Designing a minibinder against a universal stress protein

The target was a universal stress protein from Hyphomicrobiales.

Target sequence: MYKSILVPVDIAEPEMAEPAIAAATSFAKASGGAVRLVYVRSLVPVTYMEFVPAGFDAEQQEDAEAKLAAIAAKIDLPEAQVSAKVLIGSVHGEVLAEADASGADLVVIGSHEPGILAYVIGSNASSIVRRAKCSVLVVR

Starting binder: SNRAIFLLIKPIKDKDGKDMLRFIVLYEDGSVEVYDIDLKSDADDEIVNKAVSGVPIDFPKILQ

This is the structural model for those sequences.
Amino acid sequence: MYKSILVPVDIAEPEMAEPAIAAATSFAKASGGAVRLVYVRSLVPVTYMEFVPAGFDAEQQEDAEAKLAAIAAKIDLPEAQVSAKVLIGSVHGEVLAEADASGADLVVIGSHEPGILAYVIGSNASSIVRRAKCSVLVVR
Amino acid sequence: SNRAIFLLIKPIKDKDGKDMLRFIVLYEDGSVEVYDIDLKSDADDEIVNKAVSGVPIDFPKILQ
Repeated sequence: MYKSILVPVDIAEPEMAEPAIAAATSFAKASGGAVRLVYVRSLVPVTYMEFVPAGFDAEQQEDAEAKLAAIAAKIDLPEAQVSAKVLIGSVHGEVLAEADASGADLVVIGSHEPGILAYVIGSNASSIVRRAKCSVLVVR
Repeated sequence: SNRAIFLLIKPIKDKDGKDMLRFIVLYEDGSVEVYDIDLKSDADDEIVNKAVSGVPIDFPKILQ
């Protein structure tokens, strides 16, 4: 029974996360467990930092948090069993770190379609699958 | 025509303590197949990428 379930989500394409979220929700309903949505923001290369307006990072963080919270609010679970967190870094690195830090026993990812740019793609999905200390569910 | 809908991947150890990945494939008709794969960096990375893709895949052919 999975009690702590982590779901990486691309806030730019929330519809693509629906199958993974639905699966995570079903597992959490069966276990009485919790679902955490995560979104990983990309780092700005140091070379370009001088061109970034003051407050840009805080604005991006706040925007991402609002969008992720909106997705989390639609999940059919008690509010206490749902959380959302916005991270910054590499997708596989931050997902793995968050799985460890939160004690996740399941990471749920959706499969990507050919010819469509997916948030968790190729090498990121392979890295998560190979390096996770917990189970990984791929929803196809 | 029998579509795999879930792929559960569990880190396990074999009888000798070697790290392995257990792939549990659930099909649309409710049937389940289980494959244990040695964790190797180069060849297994390509196999894992195919298994996690959204394209129709013959899991017996790619996981054996």

All structures and effects on binding described here were computed predictions, not measurements.

The first variant carried N49L, in the binder's first helix, where Asn49 grazed the target's Gly122 and Ser126. It was predicted to perform far worse than the start, which remained the working design. The variant could not be placed on the target with confidence, so no contacts could explain the drop.

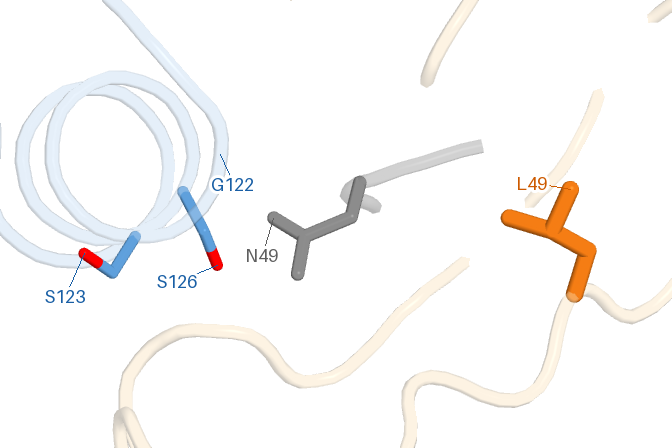
N49L laid onto the earlier pose near target Gly122, Ser123 and Ser126, with the old side chain gray, the new one orange and target residues blue. Each close-up shows one of several predicted models, with close polar atoms joined by dashes; only those that persist from model to model count as bonds in the text.

I9V shortened a residue in the binder's first strand that rested against target Val129 and paired backbones with Val136. The predicted consequence was weaker binding. Valine kept both contacts, but binder Pro11 left target Lys133, and binder Val55 lost its hydrogen bond to target Arg140. Perhaps the smaller side chain seated the strand less snugly.

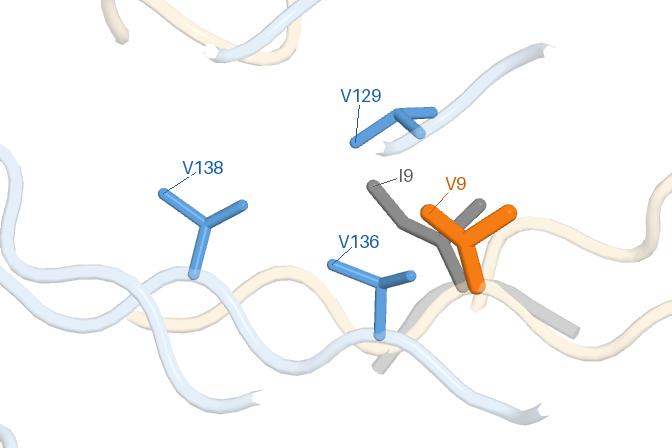
I9V beside target Val129, Val136 and Val138.

On the same strand, L7F replaced a leucine that touched target Val138 and hydrogen-bonded to its backbone. The mutation was predicted to be about neutral and was not kept. Phenylalanine preserved those contacts and also reached target Arg140, suggesting room for a ring but little reward for it.

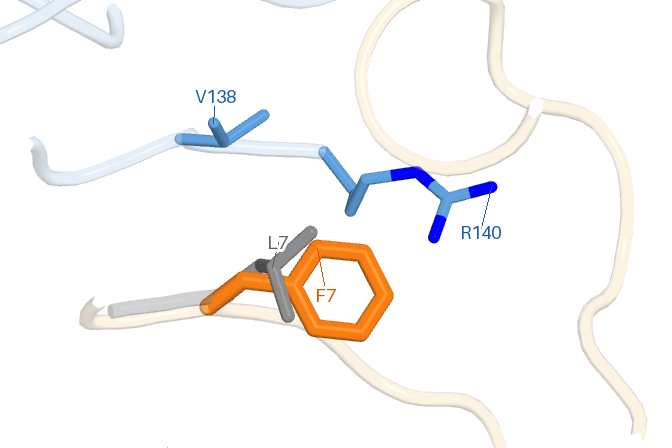
L7F with target Val138 and Arg140.

Next door, F6M removed a ring that lay against the target's Ala23, Leu137 and Val139. In the model, this appeared to improve binding, and the variant became the working design. Methionine retained only Val139, but binder Leu8, Leu39 and Lys50 gained contacts with target Tyr2, Arg130 and Arg140, respectively. A flexible hydrophobic chain may have let the rest of the binder settle closer.

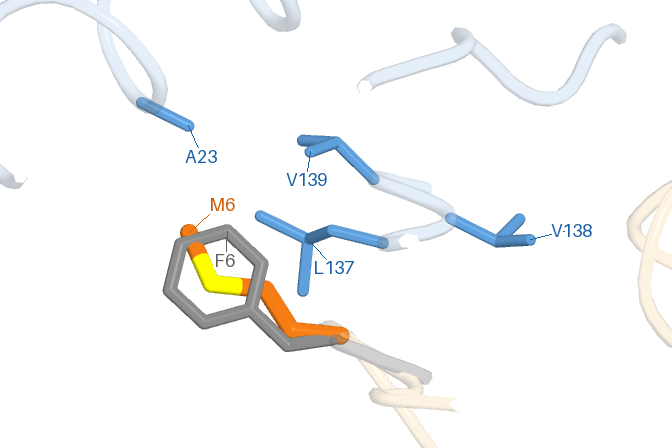
F6M among target Ala23, Leu137, Val138 and Val139.

In the binder's first helix, S53N enlarged a serine that skimmed the target loop from Ser111 to Pro114. Given this change, the model expected diminished binding. Asparagine made only glancing contacts, and although binder Asp45 gained target Arg130, binder Leu7 and Leu8 lost packing. The larger amide may have fitted poorly beside the loop.

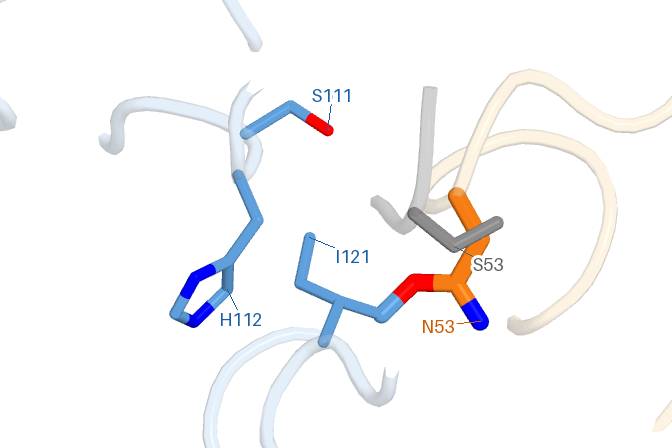
S53N near target Ser111, His112 and Ile121.

M6L returned to the binder's strand, where methionine leaned on target Val139. This variant was predicted to perform worse than the working design. Leucine touched the same residue, so the contacts did not explain the difference, though a branched chain may adapt less easily.

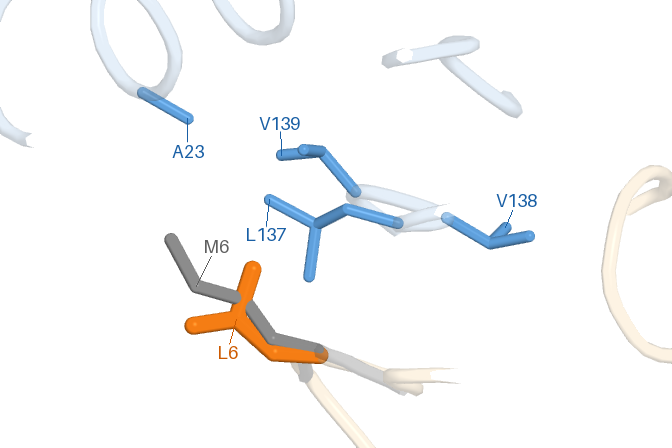
M6L facing target Ala23, Leu137, Val138 and Val139.

I5E put an acid where the binder's isoleucine shared a backbone hydrogen bond with target Arg140. The computed result was weakened binding. That bond survived, but no salt bridge formed with the arginine, and binder Leu8 parted from target Tyr2. Glutamate favors strands less than isoleucine does, which may have mattered.

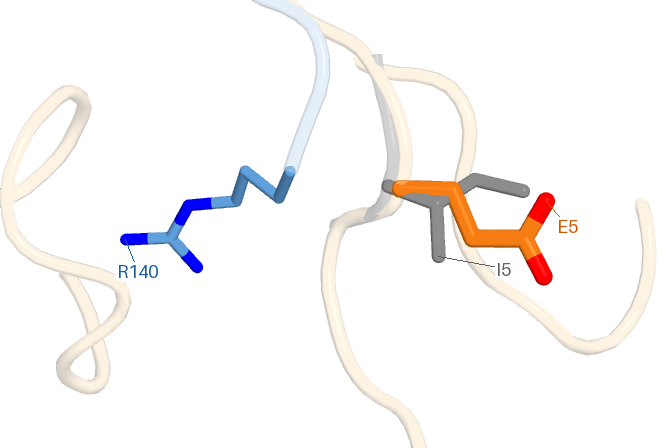
I5E next to target Arg140.

M6E swapped the binder methionine lying on target Val139 for a charged residue. It was predicted to be detrimental to binding. Glutamate only brushed the target's Leu137 through Val139, and binder Leu8 again lost target Tyr2. A carboxylate probably gained too little on this greasy surface to repay shedding its water.

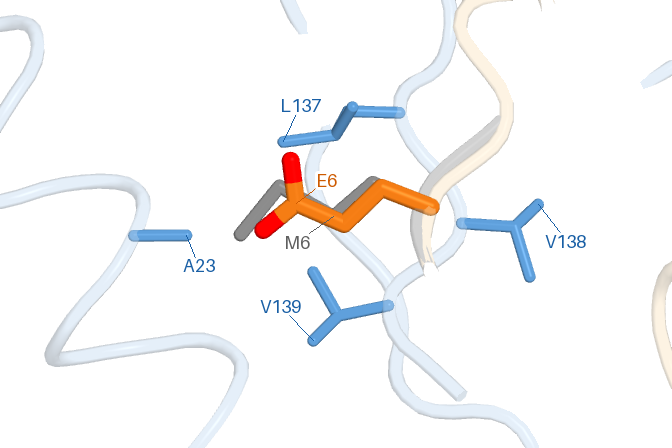
M6E with target Ala23, Leu137, Val138 and Val139.

In a binder loop, L39M altered a leucine that nestled against target Arg130. In the model, binding appeared no better or worse, so leucine stayed. Methionine scarcely reached the arginine and binder Pro11 lost target Cys134, but binder Asp44 formed a salt bridge with Arg130, possibly in compensation.

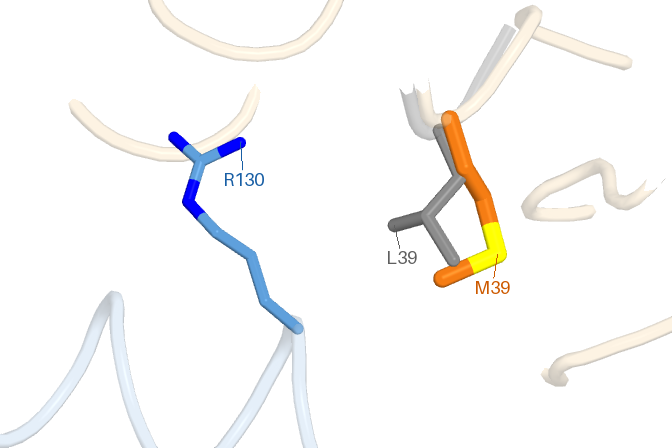
L39M beside target Arg130.

A51Y placed an aromatic ring in the binder's first helix, where alanine made a backbone hydrogen bond to target Arg140. Here the model expected greatly diminished binding. Tyrosine found no stable contact, and the binder shifted, making some new contacts but losing packing at its Leu7 and Leu8 and bringing its Arg3 near the like charge of target Arg140. Most likely the ring had no room.

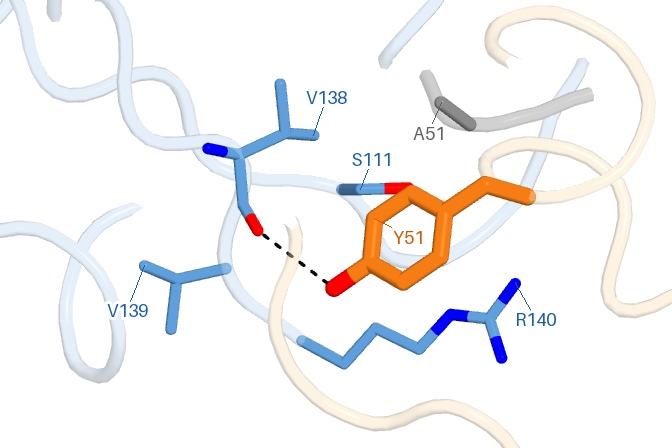
A51Y near target Ser111, Val138, Val139 and Arg140.

I9V was then tried alongside Met6, with binder Ile9 still contacting target Val129 and Val136. The variant was predicted to perform far worse than the working design. Valine again held both contacts, while the interface rearranged elsewhere: despite some gains, binder Leu7 and Lys50 lost target Arg140, and binder Leu8 lost target Tyr2. One methyl group seemed to influence how the whole strand sat.

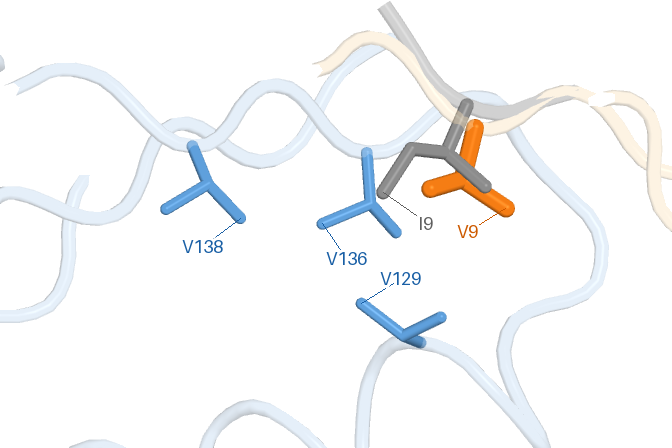
I9V in the Met6 binder, with target Val129, Val136 and Val138.

D42P changed an aspartate at the start of the binder's first helix that had no lasting contact with the target. The predicted consequence was stronger binding, and the mutation joined F6M in the working design. Proline made no lasting contact either, so any benefit was presumably indirect. Its rigid ring often suits a helix's first turn and may have steadied this one.

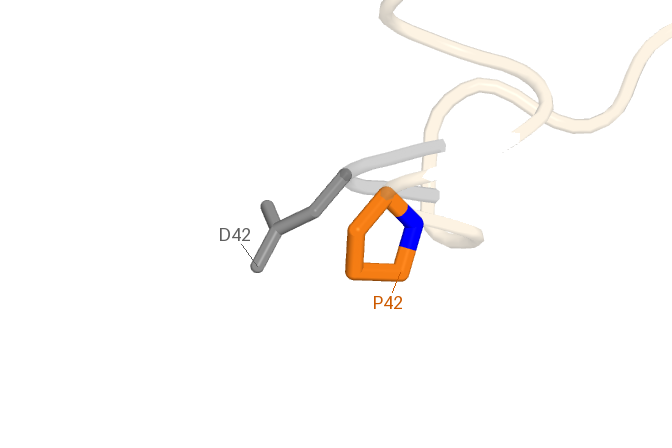
D42P, with no target residue close enough to be drawn.

S53N came up again, with the binder's serine now lightly touching target Ser111, His112 and Pro114. In this background it was predicted to be severely detrimental. Asparagine held no steady contact, binder Leu7, Leu8 and Pro11 lost packing, and binder Arg3 approached target Arg140. Both attempts suggested that this position suits a small residue.

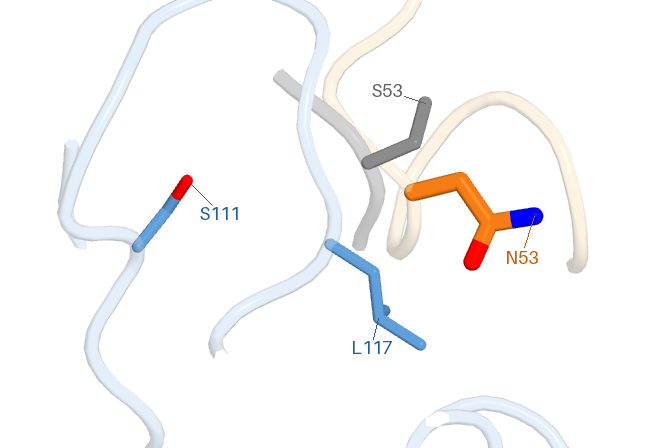
S53N in the Pro42 binder, near target Ser111 and Leu117.

D44V made a position in the binder's first helix hydrophobic, where aspartate had no consistent partner on the target. In the model, this appeared to leave the binder better at binding, and it was carried forward. Valine packed against target Arg130. Binder Leu39 gained a backbone hydrogen bond to that arginine, binder Ala4 gained one to target Arg140, and binder Met6 reached target Leu137, although a few other contacts went. Arginine has a hydrocarbon stem beneath its charged tip, and valine may have exploited it.

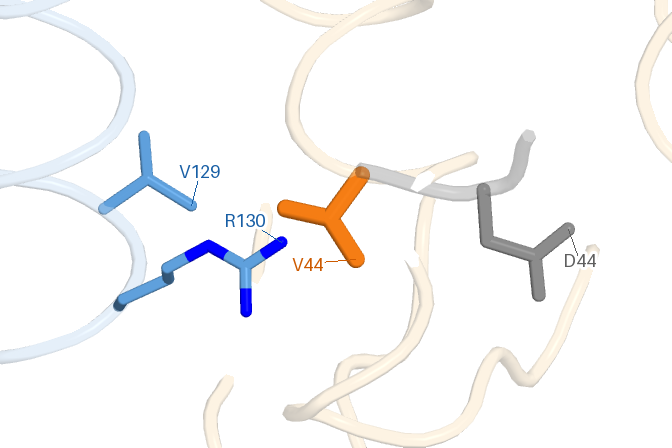
D44V by target Val129 and Arg130, with the old binder laid onto the new pose.

N49L was repeated on this working design, where the binder's asparagine sat against target Gly122. The model expected essentially unaltered binding, and asparagine was retained. Leucine merely grazed the glycine. The contrast with the earlier attempt suggested that a better anchored binder could absorb the change.

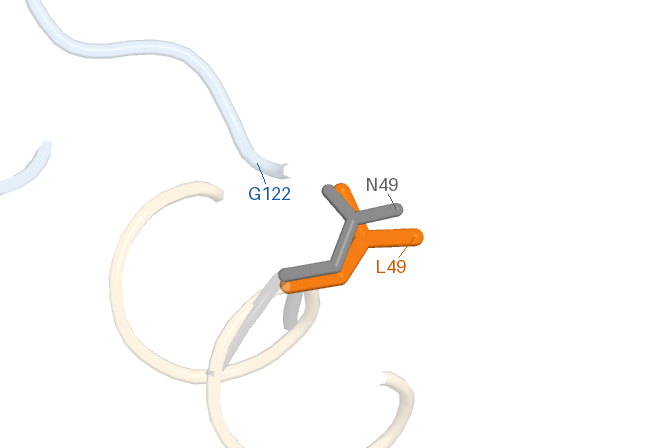
N49L in the Val44 binder, beside target Gly122.

L8N put a polar side chain on the binder's first strand, where leucine lay against target Leu137. The variant was predicted to perform on par with the working design and was not adopted. Asparagine hydrogen-bonded to target Tyr2, plausibly offsetting the lost hydrophobic contact.

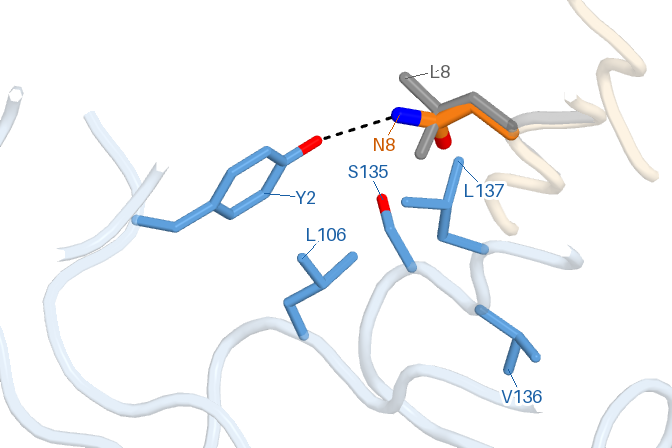
L8N among target Tyr2, Leu106, Ser135, Val136 and Leu137.

The best design overall combined F6M, D42P and D44V. It was predicted to bind far better than the start, through a confidently modelled interface.

Final binder: SNRAIMLLIKPIKDKDGKDMLRFIVLYEDGSVEVYDIDLKSPAVDEIVNKAVSGVPIDFPKILQ

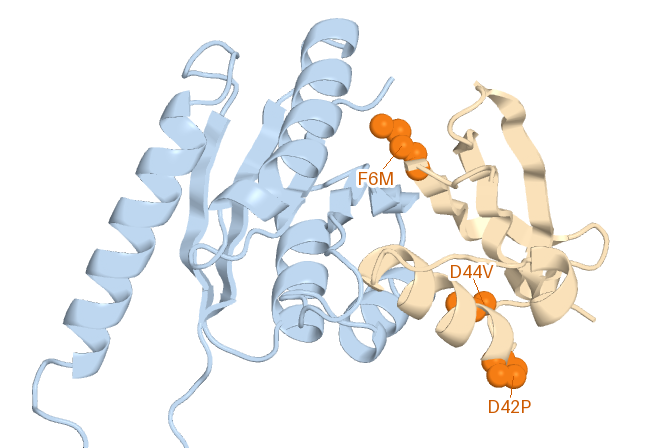
The final complex, with the target pale blue, the binder pale orange and the side chains changed by F6M, D42P and D44V as orange spheres.

So what did this target want from a binder? The predictions favored a strand whose Ile5, Leu7 and Ile9 paired backbones with the target's Arg140, Val138 and Val136. Along it, they preferred isoleucine to valine at position 9, and flexible, hydrophobic methionine to phenylalanine or leucine at 6. Position 7 tolerated a ring, and position 8 an amide with a hydrogen-bonding partner.

In the binder's first helix, the predictions favored proline at 42 and nonpolar valine at 44, which joined binder Leu39 and the salt-bridging Asp45 around target Arg130. Binder Val48 and Val52 supplied hydrophobic packing against target Ala125, Val129 and Val138, though neither was varied. The changes to avoid, by these predictions, were larger side chains at binder Ala51 and Ser53, glutamate at 5 or 6, a shortened Ile9, and leucine at 49, which was neutral at best.